# Fitting a Nanobody to Ribosomal Protein uL13

Our starting design is a nanobody that lays its CDR3 loop along a strand of the target and reaches toward a neighbouring helix, with CDR2 at the strand's end. The target is large ribosomal subunit protein uL13 from a Patescibacteria bacterium.

Target sequence: MTTSETREYIIDATGQSLGRLATEIAMVLRGKNEPSFTPNVAPKVHVVVNNASQVALSDAQLEREYKRYSGYPGGLTHESREHLIDRKGYRDVFEKAVYGMLPNNKLRAVMMKNLTIND

Starting nanobody: QVQLQESGGGLVQAGGSLRLSCAASEHNFKINVMGWFRQAPGKEREFVAAINWSSGNPYYADSVKGRFTISRDNAKRTQYLQMSSLKPEDTAVYYCAAPNPTLIPIDDSEYDYWGQGTQVTVSS

In silico complex, binder last:
């Protein structure tokens, strides 16, 4: 009856696994839970993550590495998740995790705009 | 199957306070989120507040933020809604609800488990 309105979801990241949260966020952003899902249209959803800085990360998870490109030949480097958090904060780590779980199509950028991450 | 039982509703003067409780009866049901909705006569059911069970962190609708406080007691499997500075527009049937996932949906259609409701009446 109100399926044309934007559905809002709140997630408390405190003590939650980053990977599990990212999977759940991605499913909502794709509209899997929408009764009127249409494949070529971005769902009318908004996901707000609160307390992102309190997400559960083990020592092994903090040592996980990300590729980092300088734009020059031979410029590929690696950056630990811990270092990325120190440099860019938890927001970027969450965004990278969710982005990697979304389908690689032209709607991905639109879906990412429906995600708000608060520390 | 999960059964949610509300209590604590009643009649109160404007500016007064009430405390609502909601207990989940099924021991083998894992509580991830519990929340409250309310429905005034002739209006659609609206979100009031919810609490993440493991963290205890709350989320409130703008209309009640600063006046209502949600909390939980894990040992008793009970959530509480402390309502303060009550206004006549808070008059409604208040429903305890729980969704399946760890998300806090704002839309009532995302909640699978509901209590019977408890009447709160705020007189001017």
């Amino acid at each position: 009856m109100t399926t044309s309105e934007t559905r809002e979801y709140i997630i408390d990241a405190t003590g939650q696994s980053l990977g599990r949260l990212a999977t759940e966020i991605a499913m909502v952003l794709r509209g899997k839970n929408e009764p009127s899902f249409t494949p070529n249209v971005a769902p009318k959803v908004h996901v707000v993550v609160n307390n992102a800085s309190q997400v559960a990360l083990s020592d092994a998870q903090l040592e996980r590495e990300y590729k980092r490109y300088s734009g020059y030949p031979g410029g590929l480097t690696h950056e630990s998740r811990e270092h990325l958090i120190d440099r860019k904060g938890y927001r970027d780590v969450f965004e990278k995790a969710v982005y990697g779980m979304l389908p690689n199509n032209k709607l991905r950028a639109v879906m990412m705009k429906n995600l708000t991450i608060n520390d | 199957q999960v059964q949610l039982q509300e209590s604590g509703g009643g009649l109160v003067q404007a500016g007064g306070s009430l405390r609502l409780s909601c207990a989940a009866s099924e021991h083998n049901f894992k509580i991830n989120v519990m929340g409250w909705f309310r429905q005034a006569p002739g209006k659609e059911r609206e979100f009031v507040a919810a609490i993440n069970w493991s963290s205890g962190n709350p989320y409130y609708a703008d209309s009640v933020k600063g006046r209502f406080t949600i909390s939980r007691d894990n040992a008793k499997r009970t959530q509480y809604l402390q309502m303060s500075s009550l206004k006549p527009e808070d008059t409604a049937v208040y429903y305890c609800a729980a969704p399946n996932p760890t998300l806090i949906p704002i839309d009532d259609s995302e909640y699978d488990y509901w209590g019977q409701g408890t009447q709160v009446t705020v007189s001017s």

Numbering runs sequentially along each chain, without an antibody scheme. All structures here are computed, and every effect comes from comparing predicted interfaces, not from measurement.

In CDR3, Ile104 and Ile106 pair backbone to backbone with target Ile10 and Glu8. Binder Leu103 lies between strand and helix, while binder Glu110 forms a salt bridge with target Arg7. CDR2 meets target Ile10, Asp12 and Thr14. Each mutant is built from, and compared with, the best design so far: the incumbent.

## CDR2 and the polar contacts of CDR3

What happens with Asn57Thr in CDR2 and Glu110Met in CDR3? Predicted affinity falls sharply, and the mutant cannot be reliably placed. Asn57 hydrogen-bonds to target Asp12 and Thr14, and Glu110 holds target Arg7 and Tyr9. Uncharged methionine cannot keep the salt bridge, a plausible cost, though either substitution could be responsible.

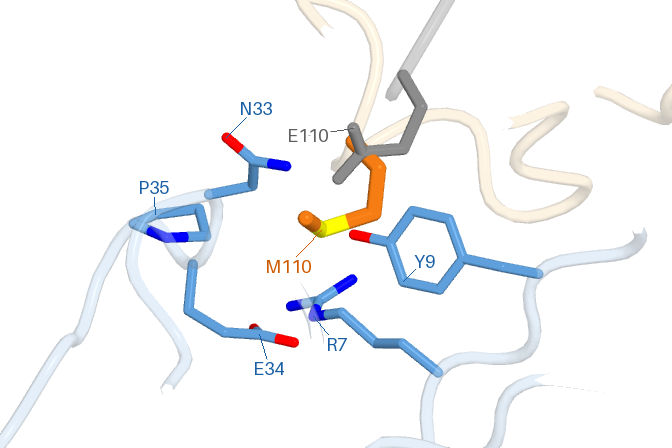
Glu110Met, with the old side chain gray, the new one orange, and target residues including Arg7 and Tyr9 blue. Throughout, dashed lines are the polar contacts of just the one model drawn; the text counts only contacts that most of the models share.

How about Thr102Ile and Asp107His, both in CDR3? This mutant ranks about level, so the incumbent stays. Position 102 trades a hydrogen bond to target Glu24 for packing against target Ile11, Arg20 and Glu24. His107 rests on target Arg7, which the aspartate only grazes. Binder Lys30 also ends up near the similarly positive target Arg20, so gains and costs may cancel.

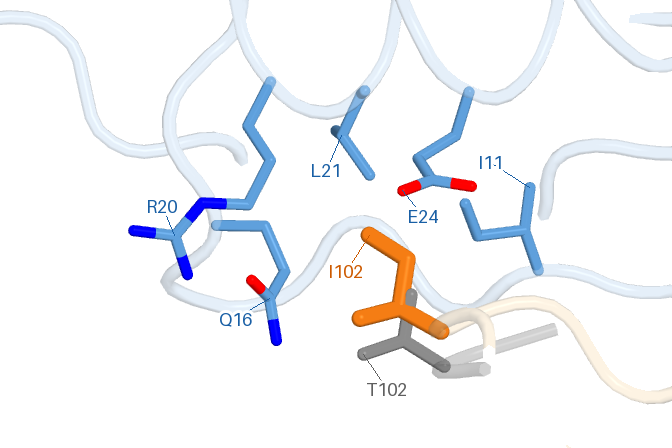
Thr102Ile beside target Ile11, Arg20 and Glu24.

And if Thr102Ile comes with Asn52Arg in CDR2? The pair is predicted to bind far worse, with no dependable binding geometry. Since the previous mutant tolerates Ile102, suspicion falls on the arginine. Its charge looks suited to target Asp12, but it may be too long for the spot where Asn52 touches that residue.

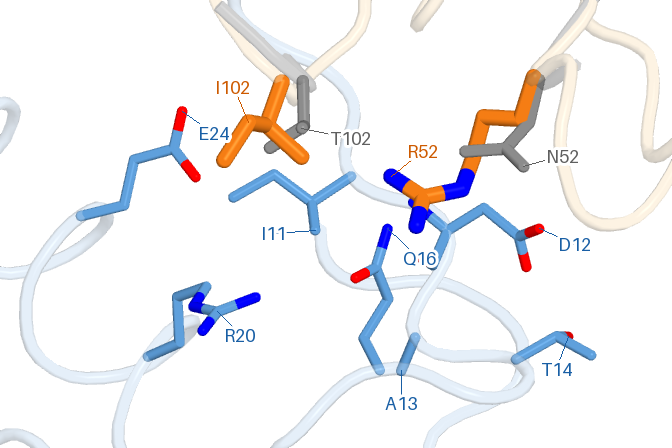
Asn52Arg and Thr102Ile laid onto the earlier pose, near target Asp12, Gln16 and Glu24.

What do Ser54Ala, Asn57Ser and Glu110Asp do together? They come out far behind in the prediction, leaving the placement uncertain. Ser54, in CDR2, has no stable contact to lose, whereas the other substitutions shorten hydrogen-bonding side chains. Asp110 keeps the charge but may fall short of target Arg7 and Tyr9.

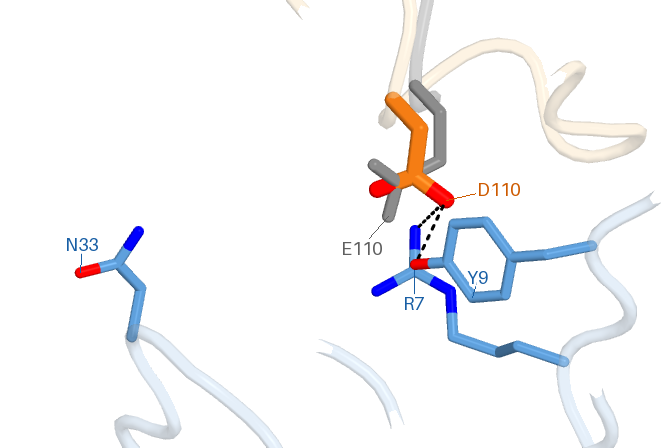
Glu110Asp beside target Arg7, Tyr9 and Asn33.

## Along the strand and toward the helix

Where do Lys30Arg in CDR1 and Pro101Leu and Ile106Thr in CDR3 take us? Predicted affinity rises, and this mutant becomes the incumbent. Pro101 makes no lasting contact, but Leu101 reaches target Tyr9, Glu24 and Lys32, whose ring and side-chain carbons offer nonpolar surface. Thr106 gives up packing on target Glu8 and Ile10 yet keeps the backbone bond, and Arg30 stays unengaged.

Elsewhere, binder Leu103 adds target Ile25 and Val47, binder Asn52 leaves target Asp12 to hydrogen-bond with Gln16, and binder Ser55 loses its hold on target Asp12 and Thr14. Leu101 is the likeliest contributor, though it is not tested alone.

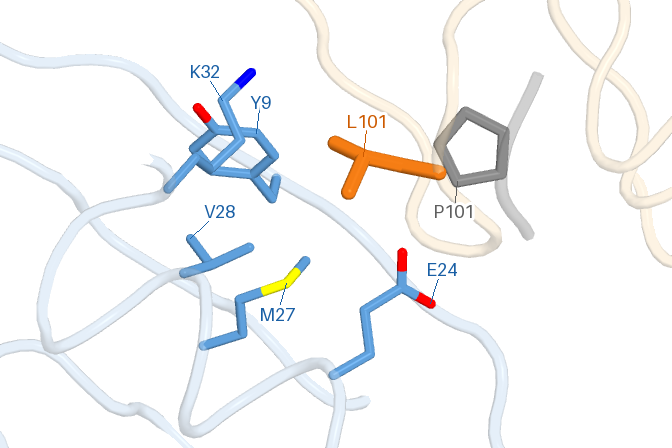
Pro101Leu beside target Tyr9, Glu24 and Lys32.

With those three substitutions carried forward, what comes of Leu101Met and Pro105Arg? They are predicted to impair binding severely, and no convincing complex emerges. Both replaced residues lean on target Tyr9. Methionine is more flexible than leucine, and arginine swaps a rigid ring for a long, charged chain, so the loop may lose its shape.

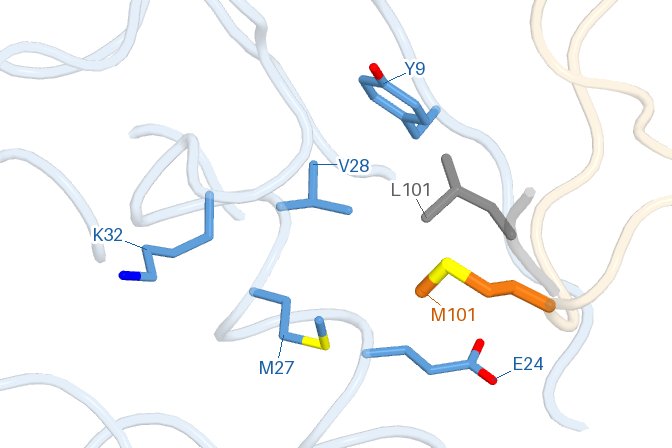
Leu101Met among target Tyr9, Glu24, Val28 and Lys32.

How does Asn57Leu with Thr106His fare? It ranks far lower, with no trustworthy placement. Leucine cannot reproduce the hydrogen bond from Asn57 to the backbone of target Thr14. Histidine could in principle keep the backbone pairing with target Glu8, though its ring may fit poorly there.

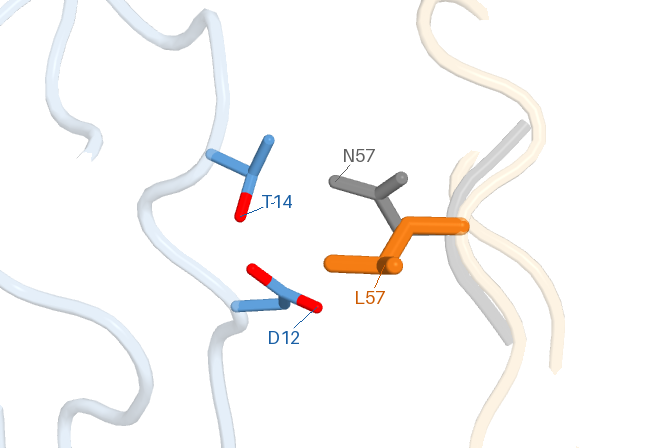
Asn57Leu laid onto the earlier pose, beside target Asp12 and Thr14.

What would you expect from Ser55Thr and Tyr59Asp in CDR2 with Leu103Tyr in CDR3? Predicted affinity falls steeply, and the docking becomes unreliable. Ser55 is marginal, but Tyr59 covers target Ile10, and Leu103 nestles among target Tyr9, Ile11, Glu24, Ile25, Val28 and Val47. Tyrosine may overfill this largely hydrophobic pocket, while charged aspartate is a poor partner for isoleucine.

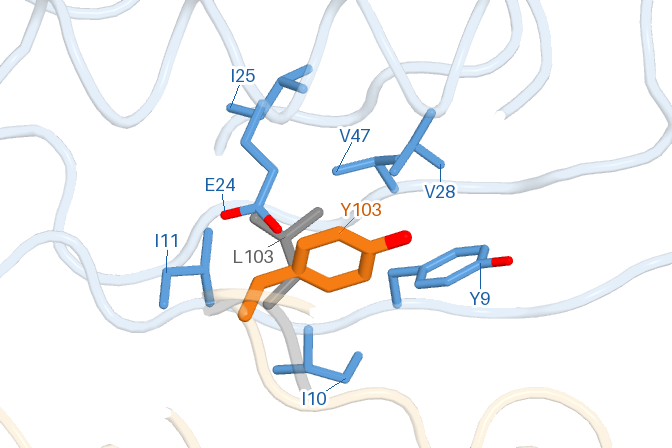
Leu103Tyr laid onto the earlier pose, among target Tyr9, Ile11, Ile25 and Val28.

What of Leu103Ile with Thr106Asn? This mutant is predicted to bind much worse and finds no clear position. Isoleucine matches leucine in size but branches nearer the backbone, so the pocket may be sensitive to shape. Alternatively, asparagine, which favors strands less than threonine does, may disturb the pairing with target Glu8.

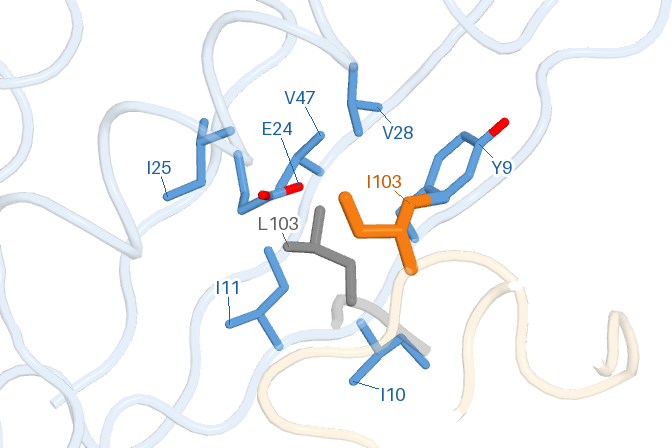
Leu103Ile among target Tyr9, Ile11, Ile25 and Val47.

How does CDR3 respond to Asn100Leu and Pro105Leu? The mutant comes out far behind in the prediction, without a settled arrangement. Asn100 only brushes target Glu24, whereas Pro105 sits on target Tyr9, between the binder's strand-pairing residues. Losing proline's backbone restraint is a reasonable suspect.

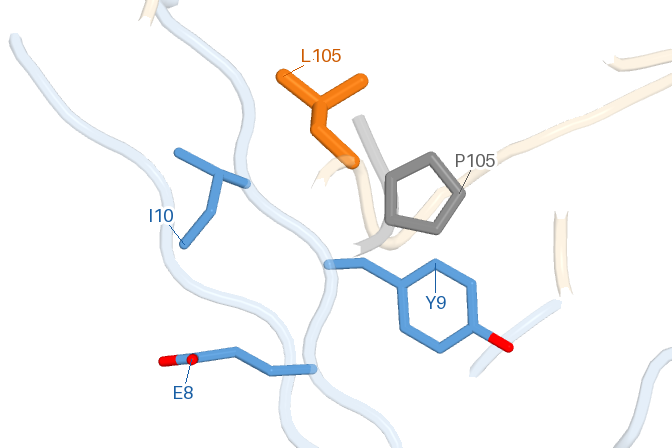
Pro105Leu laid onto the earlier pose, along target Glu8, Tyr9 and Ile10.

And to Thr102Lys with Pro105Tyr? These substitutions are predicted to impair binding greatly, and the new contacts cannot be read with confidence. Lysine removes the hydroxyl that bonds to target Glu24, and although it might pair with that acid, positive target Arg20 is close by. This is also another large drop involving Pro105, which strengthens our suspicion.

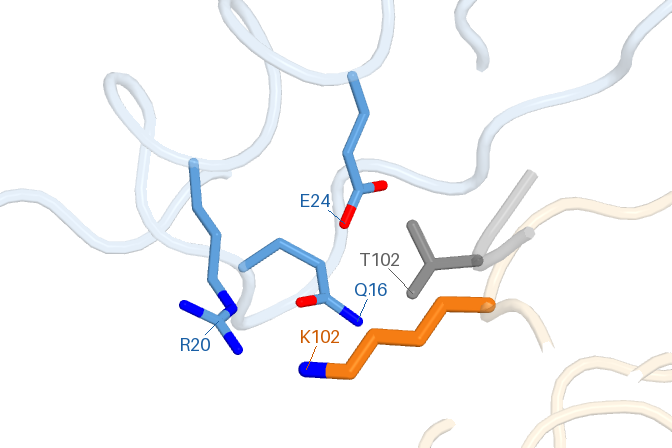
Thr102Lys near target Gln16, Arg20 and Glu24.

## The CDR2 edge and the hydrophobic pocket

What follows from Asn57Ser and Asn100Phe? Predicted affinity is about unchanged, and the incumbent stays. Ser57 still touches target Asp12 and hydrogen-bonds to it, in place of the bond to target Thr14. Phe100 finds no regular partner, and binder Leu103 loses target Val47. A small polar residue seems adequate at 57, which points toward Glu110Asp in the earlier Ser57 mutant.

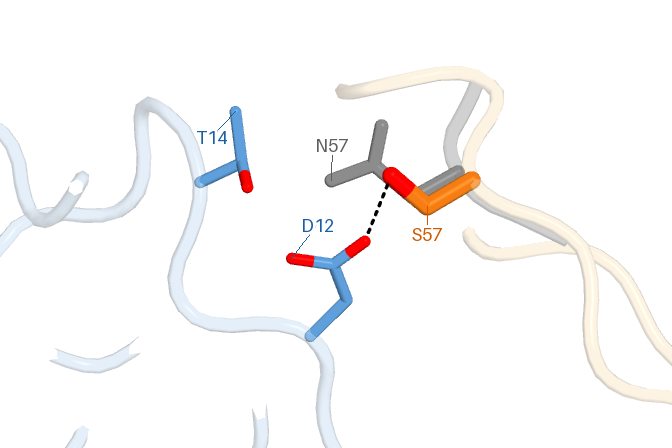
Asn57Ser beside target Asp12 and Thr14.

Where would you place Ser55Thr, Tyr59Leu and Leu103Phe? Together they rank much lower and yield no credible pose. Phenylalanine lacks tyrosine's hydroxyl, so bulk may be the shared problem in the Leu103 pocket. But both aromatic mutants also alter Ser55 and take Tyr59 away from target Ile10, so the causes remain entangled.

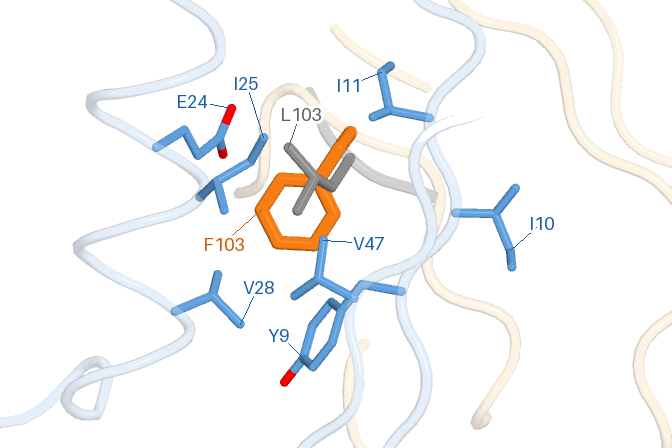
Leu103Phe laid onto the earlier pose, among target Tyr9, Ile11, Ile25 and Val28.

What about two tyrosines, Asn57Tyr and Asp107Tyr? The mutant is predicted to bind worse. Tyr57 stays against target Asp12 but hydrogen-bonds to target Asn50 instead of Thr14, and Tyr107 rests on target Arg7 as the aspartate does. Binder Thr106 gains a bond to the backbone of target Glu8. Losses may outweigh that: binder Asn52 releases target Gln16, and binder Leu103 and Glu110 stop packing against target Ile25 and Arg7, respectively.

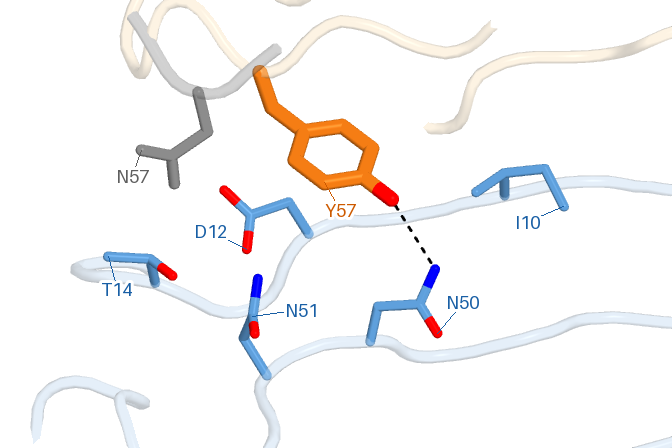
Asn57Tyr near target Asp12, Thr14 and Asn50.

## The helix face and the adjoining loop

What do Leu101Gly, Leu103Ile and Pro105Leu make of CDR3? Predicted affinity falls a long way, and the nanobody shifts. Gly101 bonds through its backbone to target Arg20, replacing leucine's packing. Ile103 keeps target Ile11 and Glu24 but leaves the rest of the pocket for Arg20 and Leu21. Leu105 now pairs with the backbone of target Ile10, while CDR2 loses contacts with target Asp12 and Gln16. A looser loop may have slipped out of register.

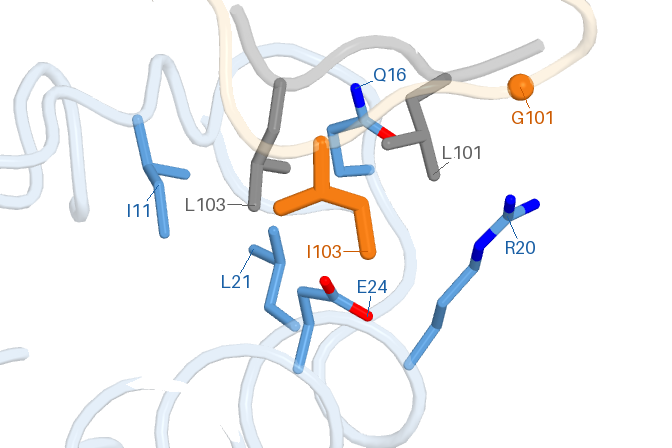
Leu103Ile and Leu101Gly, with the old binder laid onto the new pose, near target Ile11, Arg20, Leu21 and Glu24.

How do Asn52Tyr and Thr106Tyr compare with the incumbent? They come out far behind in the prediction, with the binding mode unresolved. The amide that bonds to target Gln16 is gone, and a large ring arrives where the backbone pairs with target Glu8. Crowding at either site is possible.

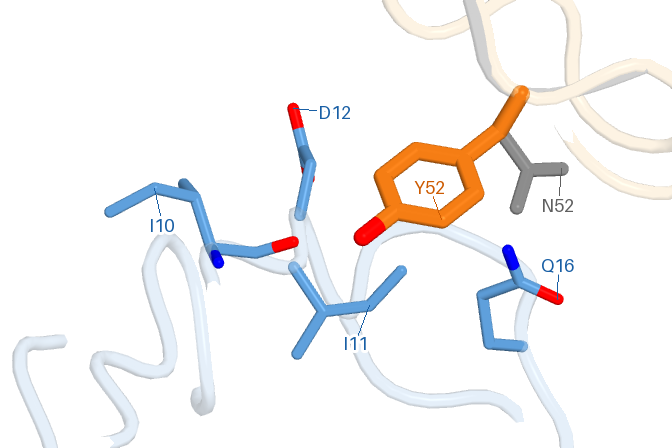
Asn52Tyr laid onto the earlier pose, near target Asp12 and Gln16.

What happens when Ser55Thr joins Thr102Ile? The pair is predicted to improve binding and becomes the incumbent. Thr55 settles against target Gln16, which serine hardly reaches. Ile102 loses the side-chain hydrogen bond to target Glu24, keeps the backbone one, and lies across target Arg20, Leu21 and Glu24. This added packing apparently outweighs what binder Leu103 loses with target Val47 and binder Ile104 with target Ile10. Ile102 brings no gain in its earlier pairings, so its partner or the remodelled loop may matter.

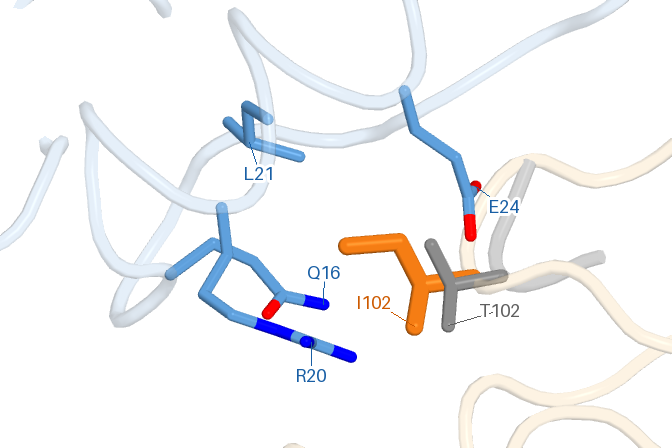
Thr102Ile beside target Gln16, Arg20, Leu21 and Glu24.

## The whole interface

The best design carries Lys30Arg, Ser55Thr, Pro101Leu, Thr102Ile and Ile106Thr. It ranks far higher than the start, and its interface is predicted with moderate confidence.

Final nanobody: QVQLQESGGGLVQAGGSLRLSCAASEHNFRINVMGWFRQAPGKEREFVAAINWSTGNPYYADSVKGRFTISRDNAKRTQYLQMSSLKPEDTAVYYCAAPNLILIPTDDSEYDYWGQGTQVTVSS

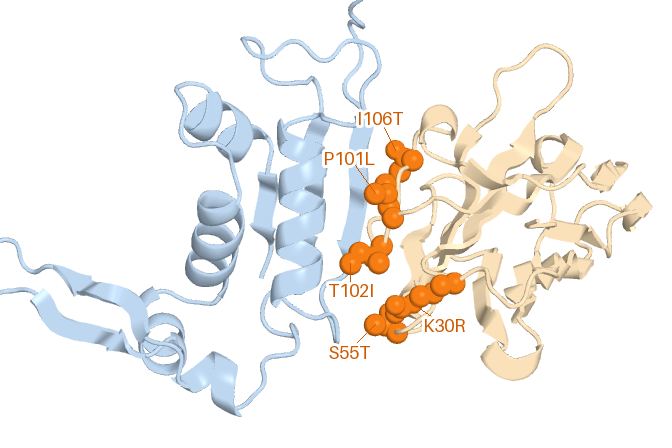
The final complex, with the target pale blue, the binder pale orange, and side chains that differ from the start as orange spheres.

So what does this target want? Because the substitutions come in groups, the answer for each position is an inference.

The predictions favor a CDR3 whose backbone pairs with the target strand at binder positions 104 and 106, with proline between them. They favor aliphatic side chains just before that stretch: Leu101 on target Tyr9, Ile102 on the helix, and Leu103 in the pocket. Around this core, they favor binder Glu110 facing target Arg7, binder Tyr59 over target Ile10, and small polar residues at binder 52, 55 and 57 beside the target loop.

They disfavor combinations that replace the binder's Pro105 or Tyr59, enlarge or rebranch Leu103, shorten or neutralize Glu110, or put bulky side chains at 52, 57 or 106.